# Side-chain preferences of a minibinder against a Campylobacterota GGDEF domain-containing protein

A phenylalanine on an N-terminal strand marked one end of the site on the target, a GGDEF domain-containing protein from Campylobacterota. From there the site ran along a helix bearing both hydrophobic and charged side chains. None of the binders was made or assayed, so all structures and binding effects are predictions.

Target sequence: MAGIHFQFADFKQLLRLNIGIADRLDENRAESFTILYCDFSKVQKVNISDTLSNTLRTSDTIANYKKDYFFVLPYTDKYGAEIVKKQLDEKYGVFLNSFLISYPVDGENADELVAVLQNSVKHFCKKNIDYLDILE

Starting binder sequence: HLTAEQRRYIEAVLRALETVRALVRGLKREVDLGLVSEGEMRRVRKFIPTLRGMLAYFRENYGQSADVSRLIDQILQLADEID

The predicted pose of the binder on its target:
């Protein structure tokens, strides 16, 4: 099985976990892990267990809110995350509206990463994801 | 009776906690063997409160699972021994 699909409510704690791991193991990298946001609104069915298993590694995590998908890719810079994004586009036969942010270059804690993600997705993807504010 | 979705989420948490346990076990071994520099120990001391906060969250939300509670207890014991 590739990729671990978590409940949306757990997403911010997953970011905190990945930050802690990165701080322990990978302190000198500007892009220690990357969050890939993808808008799956043009995709009719998204089946995490069957469809995404060949694209993601066992260390990758997935959370979603409706058709908004968040992939946390440890030990992956933005260049590597773009490869994952292109593979998703090919698999679903569409161009997924998407954005990439990386720890720590784009935010130094989970709250900052969420805020940057909200602003970036709003500006570049024209999508409101302010529902991330409900996460603890 | 748990739904298939609920079982999947508990399984995801268990896999994450097992990974954390392996990481903390490795860290404890390095500390016990005197292989951790002062700079590394500073990072360890910063990591431990983050770890405890994350474990408290998962206990609150998934602690009804005996396996989750057991893993959390094991990780907390390891963290206490490092402190």
């Amino acid at each position: 099985m590739a990729g671990i699909h978590f409940q949306f409510a757990d997403f911010k704690q997953l970011l905190r976990l990945n930050i802690g791991i990165a701080d322990r193991l990978d302190e000198n990298r500007a892009e220690s892990f990357t969050i890939l946001y993808c808008d799956f609104s043009k995709v009719q069915k998204v089946n995490i267990s069957d469809t995404l298993s060949n694209t993601l590694r066992t260390s990758d995590t997935i959370a979603n809110y409706k058709k908004d998908y968040f992939f946390v890719l440890p030990y992956t810079d933005k260049y590597g995350a773009e490869i994952v994004k292109k593979q998703l586009d090919e698999k679903y036969g569409v161009f997924l509206n998407s954005f990439l942010i990386s720890y720590p270059v784009d935010g130094e804690n989970a709250d900052e990463l969420v805020a940057v993600l909200q602003n970036s997705v709003k500006h570049f993807c024209k999508k409101n994801i302010d529902y991330l504010d409900i996460l603890e | 009776h748990l739904t298939a979705e609920q079982r999947r989420y508990i399984e995801a948490v268990l896999r994450a906690l097992e990974t954390v346990r392996a990481l903390v076990r490795g860290l404890k071994r390095e500390v016990d063997l005197g292989l951790v520099s002062e700079g590394e120990m500073r990072r360890v001391r910063k990591f431990i409160p983050t770890l405890r906060g994350m474990l408290a969250y998962f206990r609150e939300n998934y602690g009804q699972s005996a396996d989750v509670s057991r893993l959390i207890d094991q990780i907390l014991q390891l963290a206490d021994e490092i402190d």

The 83-residue minibinder met the site with its first two helices. Each round made one substitution in the parent sequence, the best design up to that point.

## The binder helices along the target helix

Bearing the Tyr57Leu substitution in helix 2, the binder was predicted to bind far less strongly. Tyr57 had rested against target Asp10 and Gln13, hydrogen bonding to Asp10 and the backbone of target Ala9. The variant could not be placed reliably, plausibly because leucine lacks both the hydroxyl and the reach of tyrosine. The parent sequence was kept.

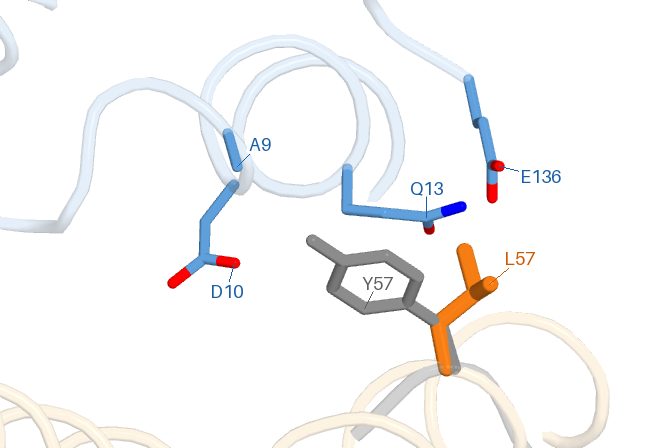
Tyr57Leu laid onto the parent's pose near target Ala9, Asp10 and Gln13, with the old side chain gray, the new one orange and target residues blue. The close-ups each come from a single predicted structure, whose polar contacts are dashed; the text counts only contacts that most of the models share.

After Leu27Trp in helix 1, the binder was expected to bind about as before. Leu27 had only grazed target Arg24, whereas tryptophan lay against it. Aromatic rings often pair well with arginine, but this contact brought no evident advantage, and the substitution was not retained.

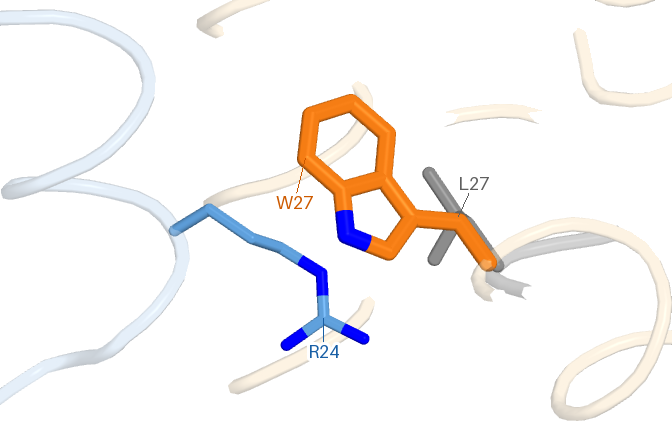
Leu27Trp beside target Arg24.

Variant Met54Val behaved in the predictions as a greatly improved binder and became the parent sequence. Methionine at this helix 2 position had contacted target Leu17. Valine met both Leu17 and Arg16, and binder Phe47 gained a contact with target Ile21. The shorter, less flexible side chain may have let helix 2 settle more snugly against the target helix.

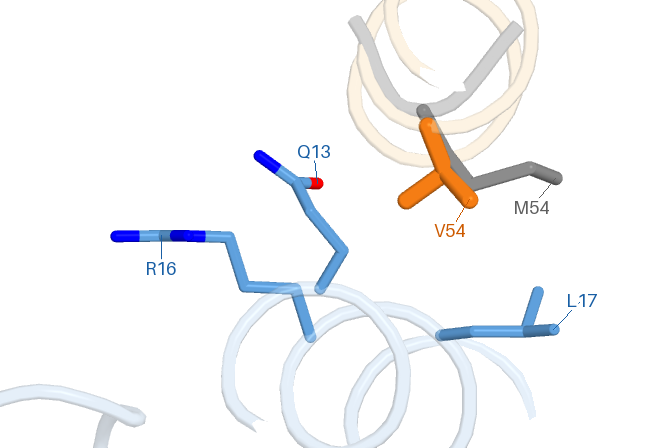
Met54Val among target Gln13, Arg16 and Leu17.

Bearing Tyr62Arg in helix 2, the binder had a far lower predicted affinity, and the substitution was discarded. Tyr62 had leaned on target Asp10 and hydrogen bonded to it and to Gln7. Arginine kept a bond to Gln7 and formed a salt bridge with Asp10, while binder Tyr9 and Phe58 gained contacts nearby. However, binder Ala12 and Val13 lost target Phe6, and binder Arg15 lost target Ile4. The new interactions apparently could not make up for this lost packing along the strand.

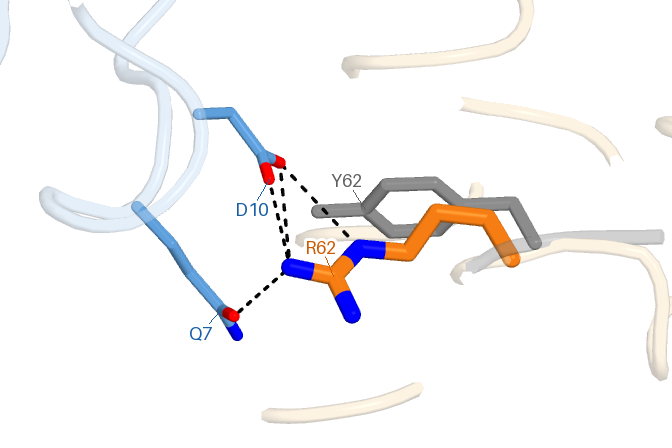
Tyr62Arg beside target Gln7 and Asp10.

After Phe47Glu, also in helix 2, modelled binding was much looser. The phenylalanine ring had covered target Gly20, Ile21 and Arg24, and no dependable bound arrangement emerged without it. Glycine leaves room on a helix surface for a flat hydrophobic ring, whereas a carboxylate would probably be costly to bury there. Phe47 was retained.

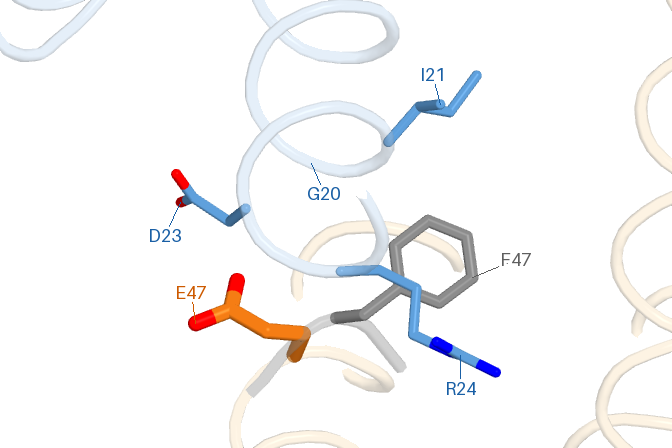
Phe47Glu laid onto the parent's pose near target Gly20, Ile21, Asp23 and Arg24.

## The two ends of the site, around target Phe6 and Arg24

Variant Tyr9His was modelled as a severely compromised binder and was set aside. Tyr9, in binder helix 1, had lain against target Phe6 and Gln7. Histidine still touched Gln7 and added a hydrogen bond to it, but no longer met Phe6. This suggested that the aromatic contact was worth more than the added polar one.

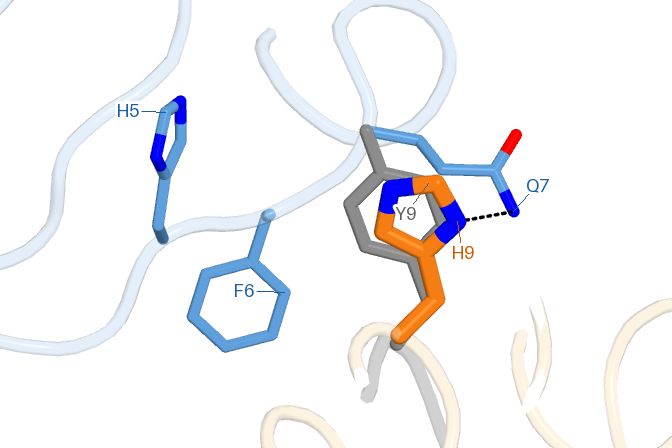
Tyr9His beside target His5, Phe6 and Gln7.

Bearing Arg43Asn in helix 2, the binder was predicted to bind with essentially unchanged strength. In the parent sequence, Arg43 had only skimmed target Asp23 and Arg24, while asparagine hydrogen bonded to target Glu27. This peripheral position seemed able to accept a smaller polar residue, but the substitution was not carried forward.

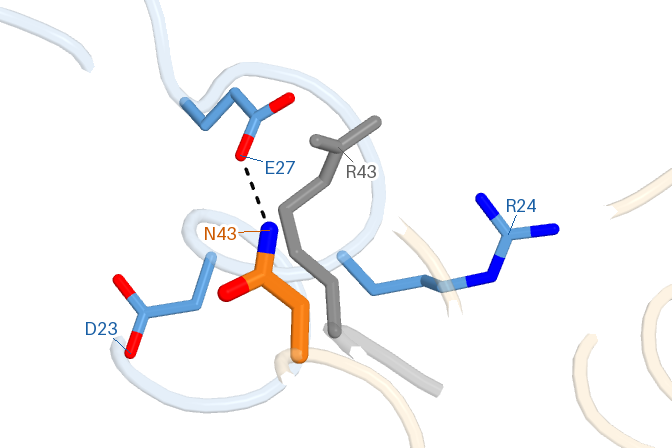
Arg43Asn near target Asp23, Arg24 and Glu27.

After Ala12Lys in helix 1, the binder was expected to bind far more loosely. The alanine methyl group had sat directly against target Phe6, and the lysine variant yielded no trustworthy complex. A long, charged side chain probably could not fit where the helix approached the ring so closely. Alanine was kept.

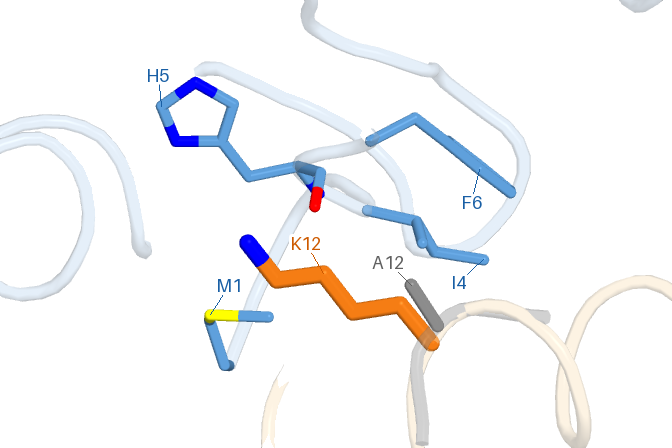
Ala12Lys laid onto the parent's pose near target Ile4, His5 and Phe6.

Variant Leu23Asp behaved as an improved binder in the predictions. Leucine at this helix 1 position had contacted target Ile21. Aspartate instead formed a salt bridge with target Arg24, which lost its bridge to binder Glu30. Position 23 may have been the better place from which to pair with that arginine, even at the cost of a hydrophobic contact. Leu23Asp joined Met54Val in the parent sequence.

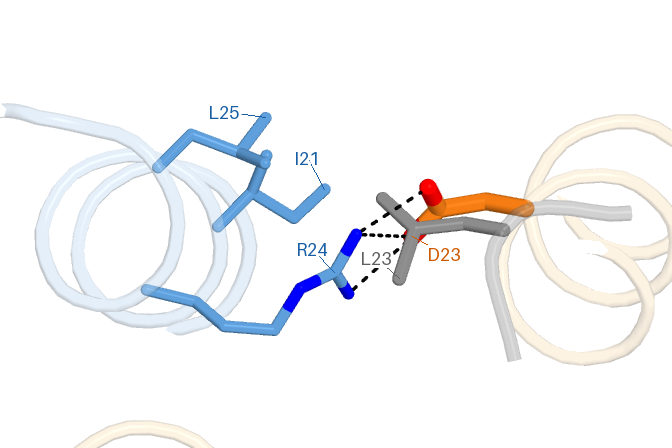
Leu23Asp beside target Ile21, Arg24 and Leu25.

Bearing Tyr9Arg, the binder was computed to bind much less strongly, so tyrosine stayed. Like histidine, arginine touched and hydrogen bonded to target Gln7 but gave up Phe6. Binder Val54 also lost its contact with target Arg16. Both replacements at position 9 thus pointed to the value of the tyrosine ring against Phe6.

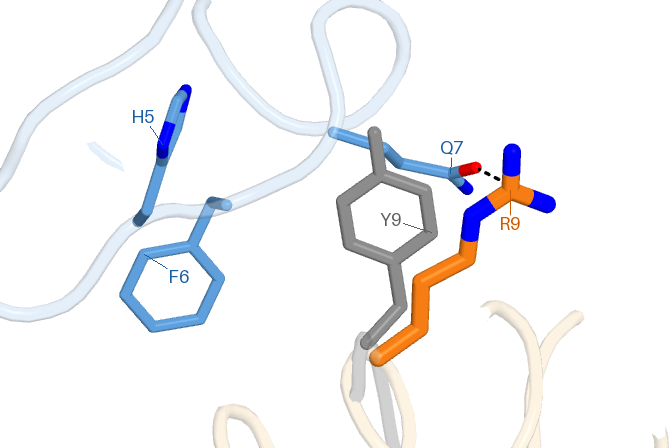
Tyr9Arg beside target His5, Phe6 and Gln7.

## The target helix from Asp10 to Arg24

After Arg43Trp, predicted binding was far looser, and the substitution was dropped. In the current parent sequence, binder Arg43 lay against target Arg24 and hydrogen bonded to its backbone. The tryptophan variant had no well-defined position on the target. Because asparagine had been tolerated, albeit in an earlier parent, the rigid bulk of the indole was a likelier cause than the loss of charge.

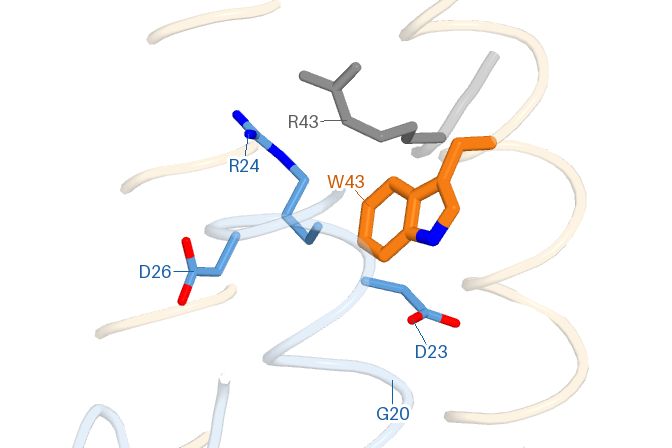
Arg43Trp near target Gly20, Asp23, Arg24 and Asp26.

Variant Leu27Arg was predicted to be a heavily compromised binder and was not kept. Binder Leu27 by now rested on target Arg24, and with arginine in its place the binding geometry was uncertain. The earlier tolerance of tryptophan argued against size as the problem and suggested repulsion between the two positive charges.

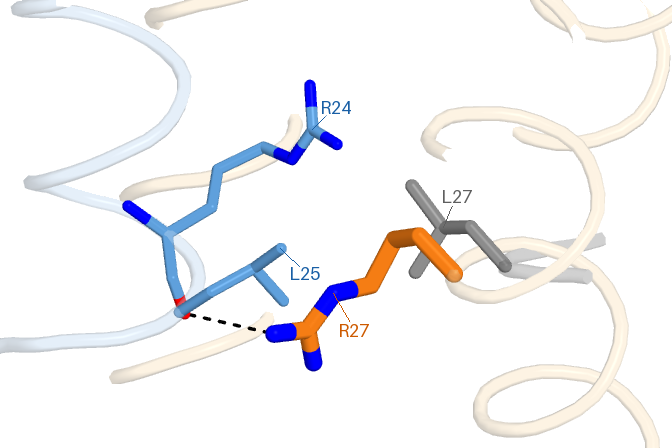
Leu27Arg beside target Arg24 and Leu25.

Bearing Phe47Lys, the binder was expected to hold the target far less strongly. Lysine formed a salt bridge with target Asp23 but left the Gly20, Ile21 and Arg24 surface that the ring had covered. Binder Val13 lost target Phe6, and binder Arg43 lost its bond to the target backbone. Binder Glu30 regained its bridge to target Arg24, and binder Phe58 met target Gln13 and Leu17, but these gains apparently fell short. The parent sequence was unchanged.

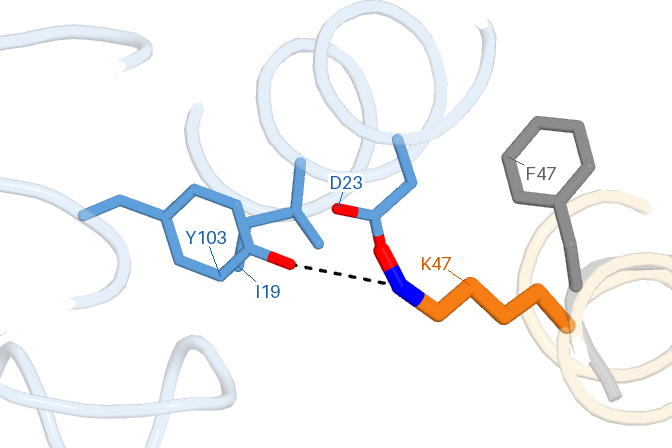
Phe47Lys near target Ile19, Asp23 and Tyr103, with the parent laid onto the new pose.

After Asp23Trp in the binder, computed binding was much looser, and aspartate was retained. The substitution removed the carboxylate that had paired with target Arg24, and no reliable complex was obtained. Leucine had supported a bound pose without that charge, so crowding by the larger ring may have added to the penalty.

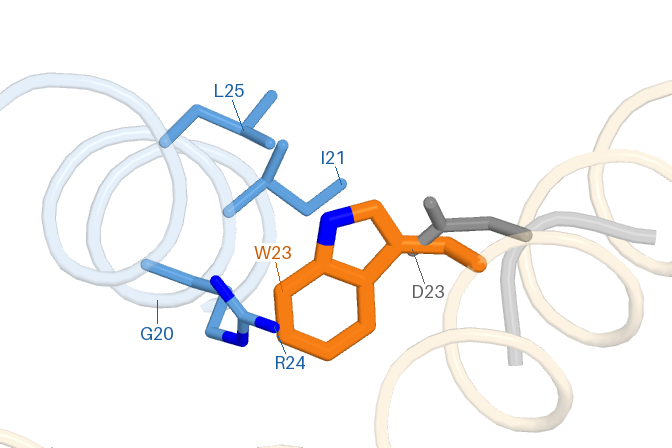
Binder Asp23Trp beside target Gly20, Ile21, Arg24 and Leu25.

Variant Phe47Thr was modelled as a far weaker binder and was discarded. Threonine touched target Asp23 in place of Gly20, Ile21 and Arg24, and the binder shifted. Binder Val13 again lost target Phe6, and binder Arg43 its bond to the target backbone. Acidic, basic and small polar replacements had all fared poorly, consistent with a need for a broad nonpolar face here.

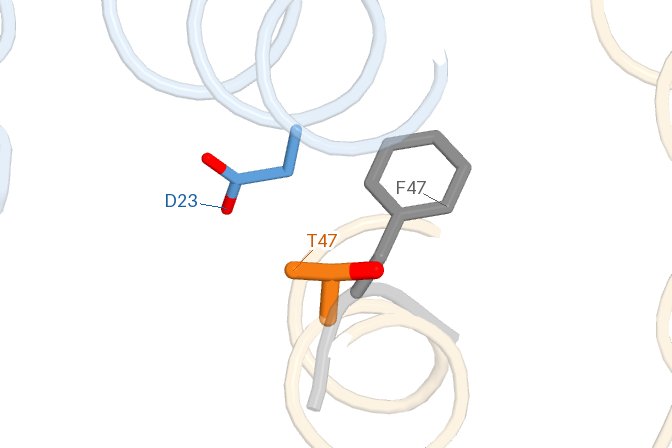
Phe47Thr beside target Asp23, with the parent laid onto the new pose.

Bearing Phe58Ile in helix 2, the binder was predicted to bind far less strongly, and phenylalanine was kept. Phe58 had only brushed target Asp10 and Leu14, and isoleucine made no consistent target contact, so direct contacts explained little. The binder moved, however, separating its Val13, Val20 and Val54 from target Phe6, Leu17 and Arg16, respectively. The ring may have supported the helix arrangement that presented those residues.

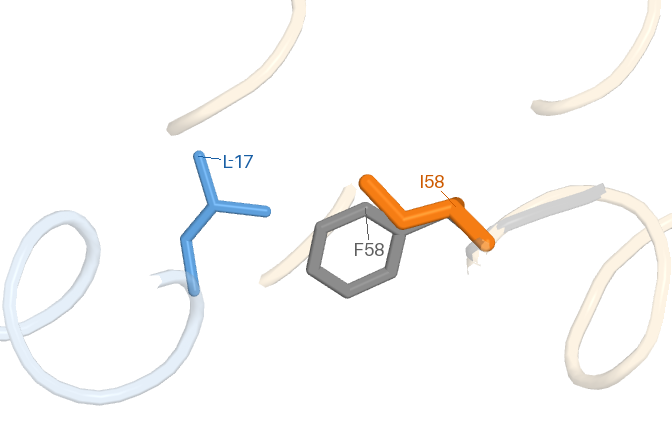
Phe58Ile near target Leu17, with the parent laid onto the new pose.

## The interface as a whole

The best design carried Met54Val and Leu23Asp and was predicted to bind far more strongly than the starting binder, through a confidently modelled interface.

Final binder sequence: HLTAEQRRYIEAVLRALETVRADVRGLKREVDLGLVSEGEMRRVRKFIPTLRGVLAYFRENYGQSADVSRLIDQILQLADEID

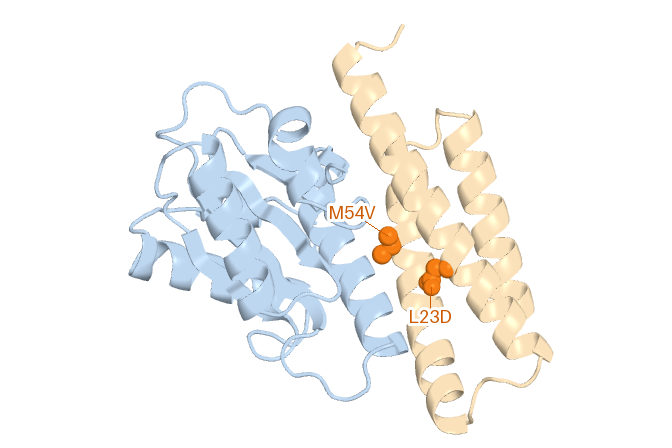
The final complex, with the target pale blue, the binder pale orange and the side chains of binder Asp23 and Val54 as orange spheres.

At the strand end of the site, the predictions favored close packing around target Phe6, supplied by the ring of binder Tyr9 and the small side chains of Ala12, Val13 and Ala16. Around target Asp10, they favored tyrosines at binder positions 57 and 62, which combined packing with hydrogen bonding. Along the target helix, they preferred a compact valine at binder position 54 against target Arg16 and Leu17, a phenylalanine at 47 over target Gly20 and Ile21, and an aspartate at 23 paired with target Arg24. Binder Phe58 was favored despite little direct contact.

The changes to avoid, by the same predictions, were a long charged side chain at binder position 12, tryptophan at 23 or 43, a positive charge at 27 and polar residues at 47. New hydrogen bonds or salt bridges did not compensate for replacing the tyrosines at 9 and 62 or the phenylalanine at 47.